# An antibody Fv modelled against the molybdopterin converting factor small subunit

The binder covered the glycine-tipped C-terminal tail of this Archaeoglobales protein, a neighbouring hydrophobic patch and an aspartate-rich loop. All structures and effects on binding were estimates from structure prediction, not measurements.

Target: MRCTLELFATLREKYRVKKLDVEFEGDLHDFFVSASRILGEEFLNDVYSNFEERIFRDDRLITVNGRNLKDIKGIPQLKDGDLIAVFPPVAGG

Starting design: VH: QVQLVQSGSEVKKPGASVKVSCKASGYTSTSTLISWVRQAPGQGLEWMGWIIPESGVTKYGNNLQGRVTVTTDTSTATAYMEVRSLTSDDTAVYYCARTPLEYDYNDSKVWGQGTLVTVSS VL: DVVMTQSPLSLPVTLGQPASISCRSSQSVESKQGGKVLNWFQQRPGQSPRRLIYKASNRASGVPDRFSGSGSGTTFTLKISRVEAEDVGIYYCMQYLSDPYTFGQGTKVEIK

Predicted complex (target, then binder):
Amino acid sequence: MRCTLELFATLREKYRVKKLDVEFEGDLHDFFVSASRILGEEFLNDVYSNFEERIFRDDRLITVNGRNLKDIKGIPQLKDGDLIAVFPPVAGG
Amino acid sequence: QVQLVQSGSEVKKPGASVKVSCKASGYTSTSTLISWVRQAPGQGLEWMGWIIPESGVTKYGNNLQGRVTVTTDTSTATAYMEVRSLTSDDTAVYYCARTPLEYDYNDSKVWGQGTLVTVSS
Amino acid sequence: DVVMTQSPLSLPVTLGQPASISCRSSQSVESKQGGKVLNWFQQRPGQSPRRLIYKASNRASGVPDRFSGSGSGTTFTLKISRVEAEDVGIYYCMQYLSDPYTFGQGTKVEIK
Repeated sequence: MRCTLELFATLREKYRVKKLDVEFEGDLHDFFVSASRILGEEFLNDVYSNFEERIFRDDRLITVNGRNLKDIKGIPQLKDGDLIAVFPPVAGG
Repeated sequence: QVQLVQSGSEVKKPGASVKVSCKASGYTSTSTLISWVRQAPGQGLEWMGWIIPESGVTKYGNNLQGRVTVTTDTSTATAYMEVRSLTSDDTAVYYCARTPLEYDYNDSKVWGQGTLVTVSS
Repeated sequence: DVVMTQSPLSLPVTLGQPASISCRSSQSVESKQGGKVLNWFQQRPGQSPRRLIYKASNRASGVPDRFSGSGSGTTFTLKISRVEAEDVGIYYCMQYLSDPYTFGQGTKVEIK
């Protein structure tokens, strides 16, 4: 399965990547693990607050095909060509 | 410096829709977020939603119950906010605001001048 | 929804004296990483709102150092060390951790 990772703002600068195609098998966790093998393990600290328990950071916007991960019931169902975006902390207010 | 100029005031009847524009002028070199906030006469502030123009990603307030659509036209540096099925409770000044995407920049939250929308029968 | 409760709602102050505004949230506005996801805004009469404080304690660019913010968890405070005439207006706290983002009801600061 192949999905695209898109990074925004300072994450683009940190990893020198705007978009990255990621080959993986499994769910969103496996996607981020596979992406970290390309970007470096530090990337997992930008996504997870607790990697072992698979708890995502709540100070970040993470979207699947433009939908906020917080608004998706259960584990998101990924398919080929899905777009996963990771943002730094968003200045909403 | 970025400036936001909003469209002029509007008077609408109940059941109609309104679309407010918010045009950014000046240099914008960073990823940004455009927020919409309204304020009924003599009342406090109510968050309506935001859009990230570069991605098209949006977020809306639950208290607006799906009646609001926020869009952008990046070619004209203009954001739009539409409220459908207007009632008198939607009478308010509507503000757009622009921030950098991240808080790490001490760069300004910039506000538009506000657009008064009056809904009356 | 997270309810933001401000106290007092009306705050008459004497010029040159300190002012203090409280904001309480119905649930924590701290992220799992410990960030305090709370802002303070000022709205002068007839003007658009202006951000004063972000992330509970950081002054926005151009905000005088007489403004300071503090707090954690569910309780936050905005202080003005010496009130000036230009500080008249309504002050709002806002949380942006949970959807929908919510404001406090506002605190009207006026010179007595």

Numbering is sequential along each chain, and residues without a heavy-chain or light-chain label belong to the target. Each variant was built on and compared with the reference, the best design up to that point.

## The acidic loop and the base of the tail

The first variant changed light-chain glutamine 33, which lay against Arg57 and Asp59, to glutamate. In a word, predicted binding was better, and this became the reference. The glutamate hydrogen-bonded to Ser49 and the Asp58 backbone, which probably outweighed repulsion from Asp58's nearby charge.

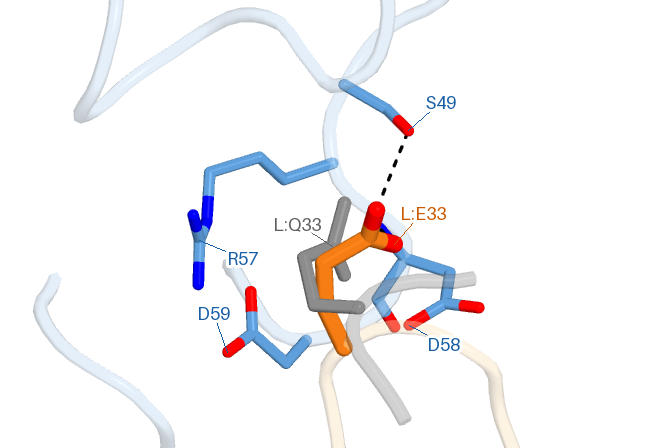
Light-chain glutamine 33 (gray) to glutamate (orange), with the target's Ser49 and Arg57 to Asp59 (blue). Each close-up shows one of several predicted models, with close polar atoms joined by dashes; the text counts only contacts that most of the models share.

Light-chain valine 37, which had no steady contact, was changed to phenylalanine. Introduced alone, this was a predicted setback. The ring reached Asp59, but light-chain Glu33 lost its hydrogen bond to Ser49, suggesting that the bulk disturbed the loop in this setting.

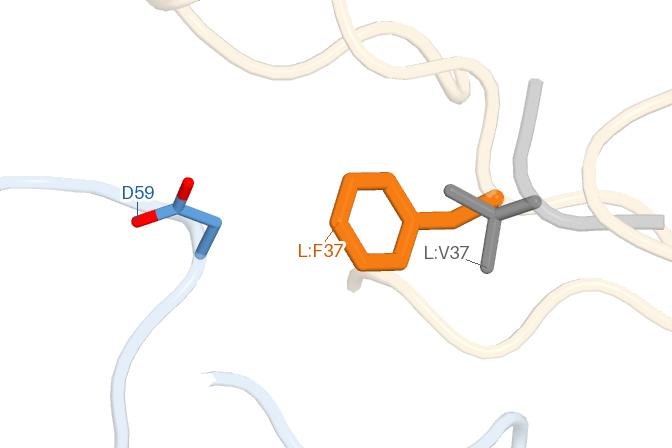
Light-chain valine 37 to phenylalanine, with Asp59.

Heavy-chain glutamate 102, resting on Thr10, was changed to aspartate. This rendered the modelled binder far less sticky. The aspartate formed a salt bridge with Arg12, but the pose shifted and heavy-chain Glu54 lost Arg12 and Phe8. The shorter side chain may have fitted poorly in the original position.

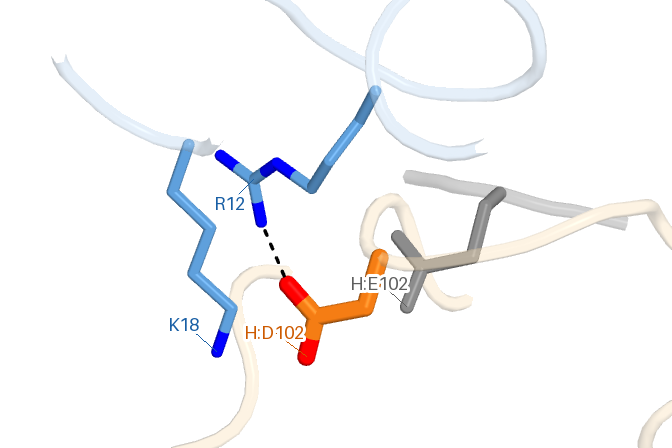
Heavy-chain glutamate 102 to aspartate, with Arg12 and Lys18, the old binder overlaid on the new pose.

The next variant changed heavy-chain tyrosine 103 to glutamate, light-chain glycine 35 to arginine and light-chain valine 37 to phenylalanine. Only the tyrosine had a steady contact, with Ala91. The predicted result was a large improvement, and all three changes entered the reference. The glutamate made a backbone hydrogen bond with Pro89, the arginine lay across Asp59 and Pro89, and the phenylalanine met Asp59. Together they may have linked the target's loop and tail, though none could be credited individually.

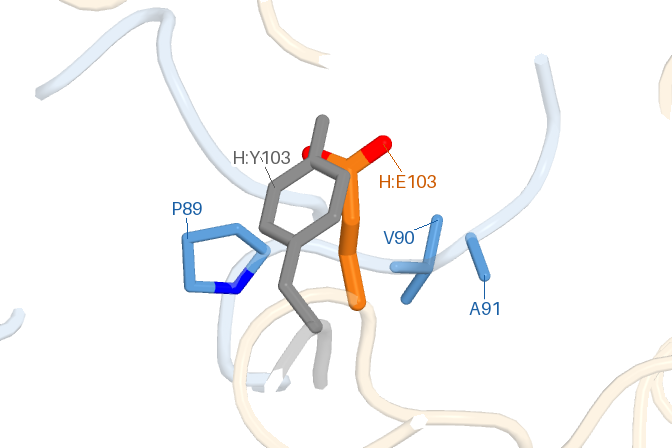
Heavy-chain tyrosine 103 to glutamate, with Pro89, Val90 and Ala91.

## Around the terminal glycines

Heavy-chain threonine 99, which grazed Ala91, was changed to lysine, and light-chain tyrosines 96 and 101, against Gly93 and Gly92 respectively, to phenylalanine. The prediction, in short, was far worse. All three new residues touched the tail, but heavy-chain Leu101 lost its backbone hydrogen bond with Ala91, suggesting that the tail sat less well.

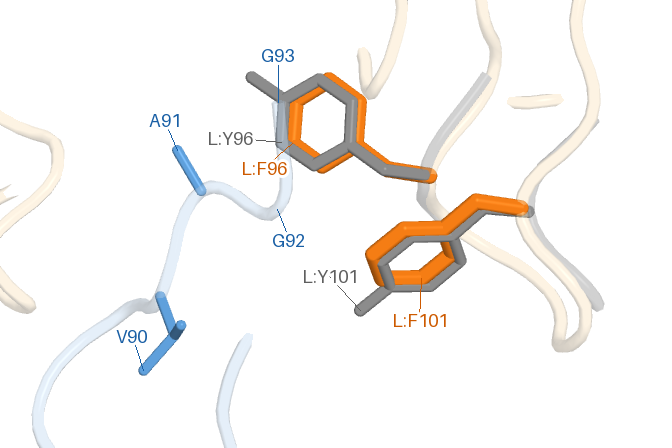
Light-chain tyrosines 96 and 101 to phenylalanine, with Val90 to Gly93.

Another variant changed heavy-chain threonine 99 to serine and proline 100 to leucine, both at the fringe of Ala91, and light-chain tyrosine 101, against Gly92, to phenylalanine. The set was a large setback for computed binding. Contacts at these positions persisted, but light-chain Asn39 lost its hydrogen bond to Gly93, perhaps through a reshaping of the pocket.

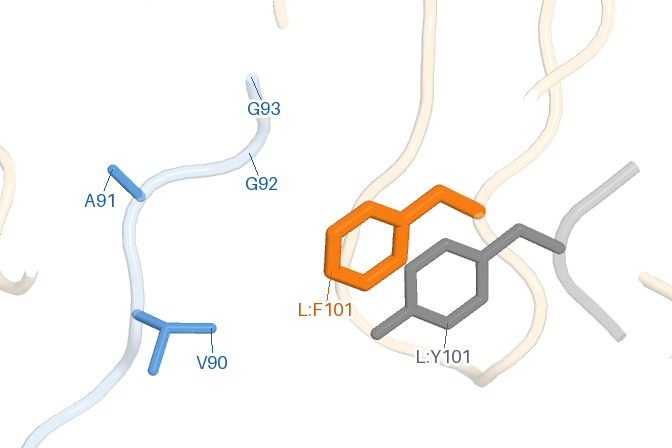
Light-chain tyrosine 101 to phenylalanine, with Val90 to Gly93.

In the heavy chain, lysine 59 was changed to glycine, tyrosine 105 to lysine and lysine 109 to tyrosine. They had, respectively, brushed Asn68, touched Thr10 and hydrogen-bonded to Gly93. The changes left the binder less sticky in the model. Heavy-chain Lys105 gained a salt bridge with Glu13, and heavy-chain Tyr109 kept the Gly93 bond. Losses around the tail, including heavy-chain Leu33 and Trp50 against Gly92, apparently mattered more.

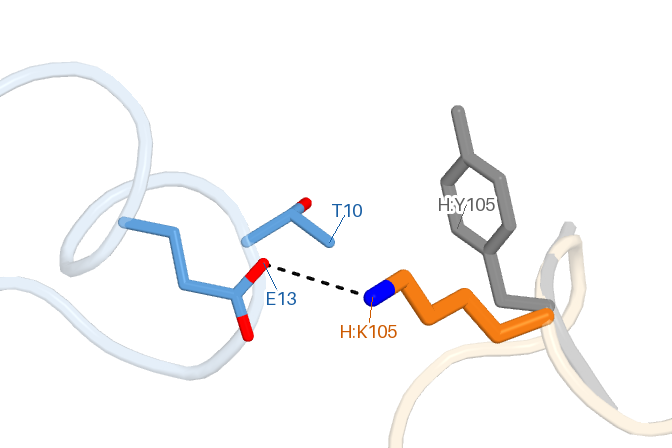
Heavy-chain tyrosine 105 to lysine, with Thr10 and Glu13.

Heavy-chain aspartate 104, marginally touching Pro89, was changed to alanine; light-chain asparagine 39, hydrogen-bonded to Gly93, to tyrosine; and light-chain tyrosine 101, against Gly92, to leucine. Taking these on brought a large predicted loss of binding. The alanine made no steady contact, the leucine touched both glycines, and the new tyrosine bonded to Ala91 instead of Gly93. The tip may have lost a polar anchor.

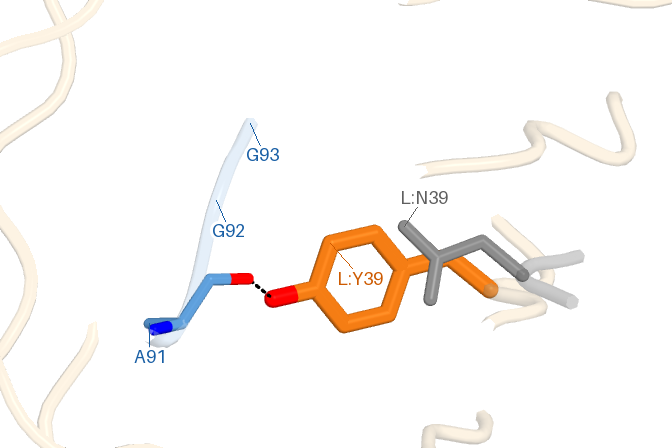
Light-chain asparagine 39 to tyrosine, with Ala91 to Gly93.

## Between Asp59 and Pro89

Heavy-chain glutamate 103, against Pro89 and Ala91, was changed to tyrosine; light-chain glutamate 33, bonded to Ser49 and the acidic loop, to glutamine; and light-chain arginine 35, spanning Asp59 and Pro89, to tyrosine. Predicted binding was, briefly put, much worse. Heavy-chain Tyr103 bonded to the terminal glycines rather than Pro89, light-chain Gln33 kept only Arg57, and light-chain Tyr35 only Pro89. The weakened hold on the acidic loop probably contributed.

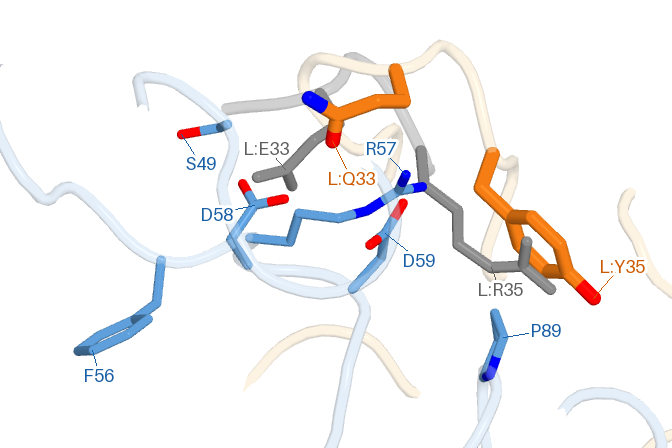
Light-chain glutamate 33 to glutamine and arginine 35 to tyrosine, with Ser49, Phe56 to Asp59 and Pro89.

Heavy-chain glutamate 103, whose backbone bonded to Pro89, was then changed to tryptophan. On its own, this was a major predicted setback. The ring lay along Pro89 to Ala91, but the backbone bond disappeared. Since tyrosine also lacked that bond, aromatic bulk here seemed to hinder the backbone pairing.

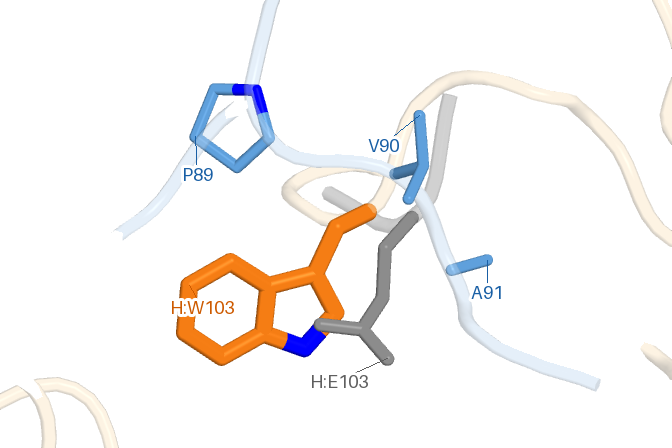
Heavy-chain glutamate 103 to tryptophan, with Pro89, Val90 and Ala91.

In the light chain, lysine 32 was changed to serine, glutamate 33 to glutamine and arginine 35 to asparagine. Between them, they had covered Ser49, Ile55, Arg57 to Asp59 and Pro89. This made the modelled binder less sticky. The serine hydrogen-bonded to Asp58, but the glutamine kept only Arg57 and the asparagine scarcely reached Asp59, probably a net loss of grip.

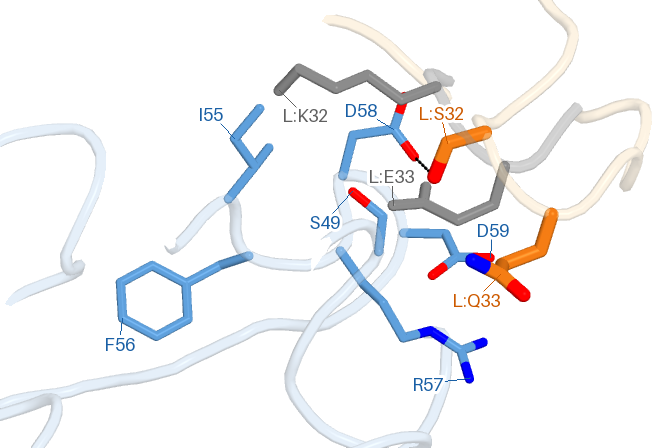
Light-chain lysine 32 to serine and glutamate 33 to glutamine, with Ser49 and Ile55 to Asp59.

Light-chain arginine 35, lying on Asp59 and Pro89, was changed to leucine. The expected result was a loss of binding. Leucine touched the same residues, so the arginine's positive charge near the acidic loop may have mattered, although the reference showed no salt bridge there.

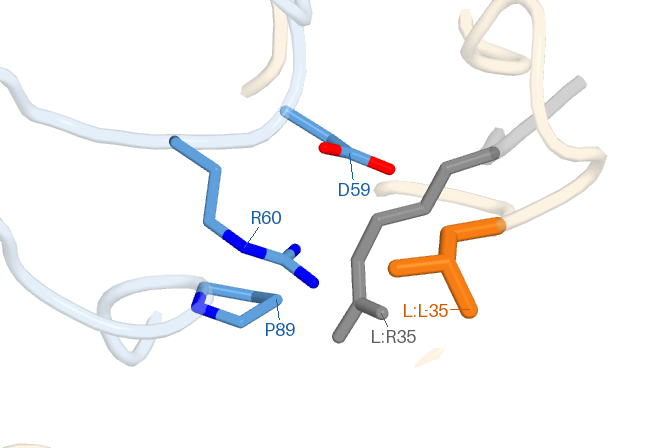
Light-chain arginine 35 to leucine, with Asp59, Arg60 and Pro89.

## The tail and its flanks

Light-chain tyrosine 101, against Gly92, was changed to isoleucine. The prediction, in a word, was worse. Isoleucine still touched Gly92, but heavy-chain Trp50 no longer did, and light-chain Asn39 lost its Gly93 hydrogen bond. Tyrosine's flat ring and hydroxyl may both have helped to position the tail.

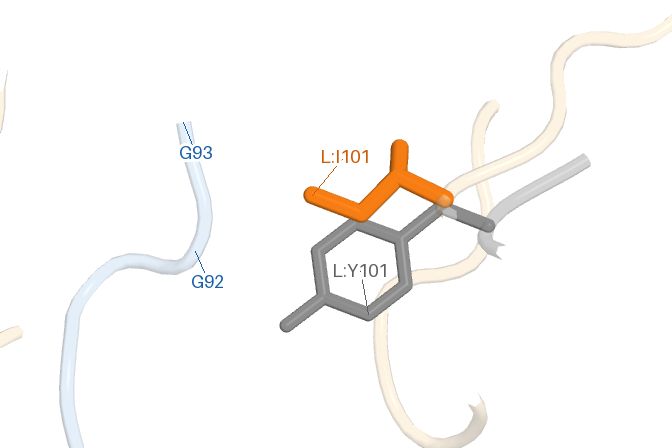
Light-chain tyrosine 101 to isoleucine, with Gly92 and Gly93.

In the heavy chain, serine 55, against Phe8, was changed to alanine; glutamate 102, touching Ala9, Thr10 and Pro88, to aspartate; and asparagine 106, without steady contact, to aspartate. The combination was a setback for predicted binding. The alanine added Phe87, and position 106 stayed clear of the target. Heavy-chain Asp102 still bonded to Thr10 but lost its backbone and Ala9, again suggesting insufficient reach.

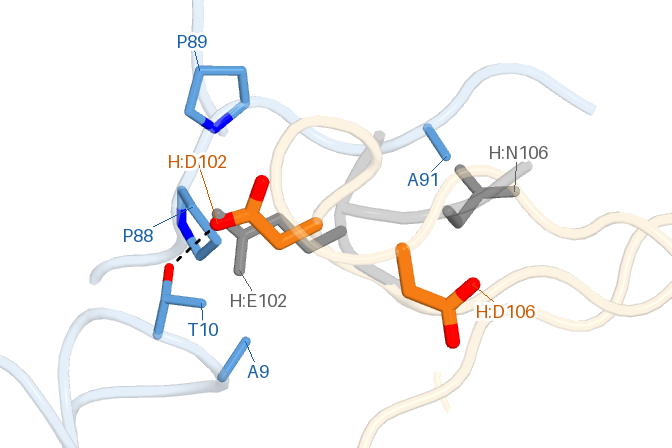
Heavy-chain glutamate 102 and asparagine 106 to aspartate, with Ala9, Thr10, Pro88, Pro89 and Ala91.

Heavy-chain asparagine 106, clear of the target, was changed to lysine, while light-chain tyrosine 96 went to aspartate and tyrosine 101 to glycine, at Gly93 and Gly92 respectively. These rendered the binder much less sticky in the model. The aspartate hydrogen-bonded to Gly93, but the lysine and glycine made no steady contact. Removing both rings probably left the tail poorly enclosed.

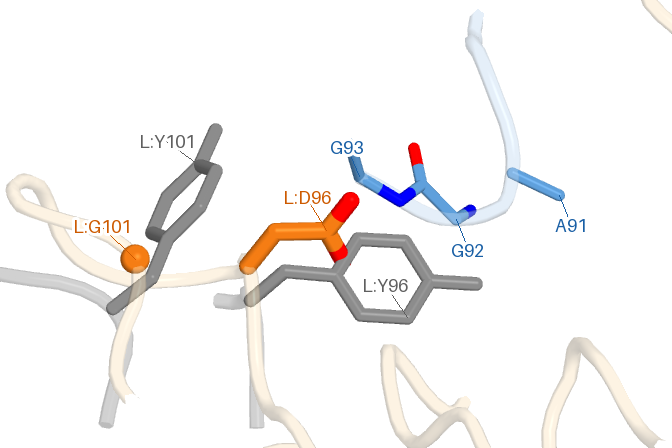
Light-chain tyrosine 96 to aspartate and tyrosine 101 to glycine, with Ala91 to Gly93.

Heavy-chain proline 100, grazing Ala91, and light-chain serine 31, against Asp58 and Asp59, were changed to arginine, and light-chain asparagine 39, bonded to Gly93, to leucine. The computed result was a large loss of binding. Heavy-chain Arg100 still only grazed Ala91. Light-chain Arg31 formed a salt bridge with Asp58, which apparently could not offset the lost hydrogen bonds to Gly93 and Pro89.

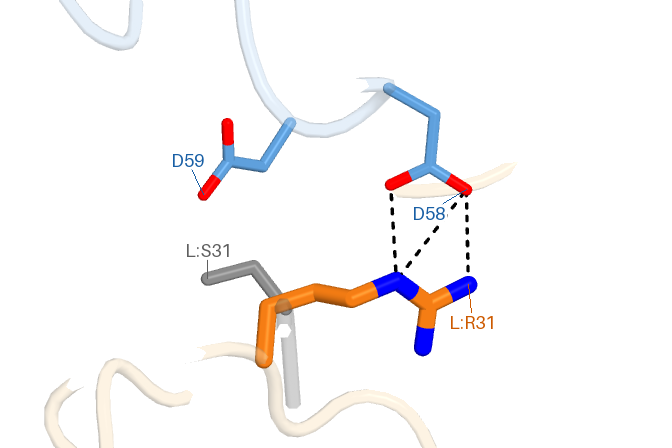
Light-chain serine 31 to arginine, with Asp58 and Asp59, the old binder overlaid on the new pose.

## The interface as a whole

The best design carried heavy-chain tyrosine 103 to glutamate, with light-chain glutamine 33 to glutamate, glycine 35 to arginine and valine 37 to phenylalanine. It was predicted to bind far better than the start, with a confidently modelled interface.

Final design: VH: QVQLVQSGSEVKKPGASVKVSCKASGYTSTSTLISWVRQAPGQGLEWMGWIIPESGVTKYGNNLQGRVTVTTDTSTATAYMEVRSLTSDDTAVYYCARTPLEEDYNDSKVWGQGTLVTVSS VL: DVVMTQSPLSLPVTLGQPASISCRSSQSVESKEGRKFLNWFQQRPGQSPRRLIYKASNRASGVPDRFSGSGSGTTFTLKISRVEAEDVGIYYCMQYLSDPYTFGQGTKVEIK

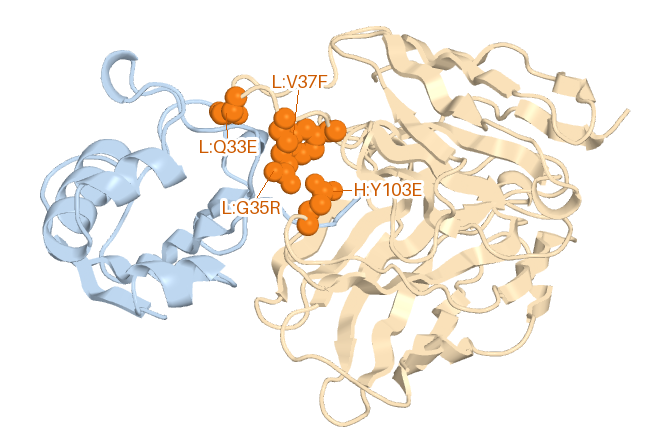
The final complex, with the target pale blue, the binder pale orange and changed side chains as orange spheres.

The predictions favored enclosing the tail while hydrogen-bonding to its backbone. Aromatic heavy-chain Trp50 and light-chain Tyr96 and Tyr101, together with heavy-chain Leu33, lined the terminal glycines. Polar light-chain Asn39 and heavy-chain Lys109 held Gly93, and the backbones of heavy-chain Leu101 and Glu103 paired with Ala91 and Pro89.

On one flank, they favored glutamate's length at heavy-chain 102 against Thr10, with heavy-chain Glu54 meeting Arg12 and heavy-chain Ile52 covering Phe87. On the other, they favored a hydrogen-bonding glutamate at light-chain 33 and a long, positive arginine at light-chain 35. Phenylalanine at light-chain 37 was supported only in combination.

They argued against aromatic bulk at heavy-chain 103, aspartate at heavy-chain 102, replacing light-chain Tyr101, and gaining peripheral salt bridges at the expense of the hold on the tail.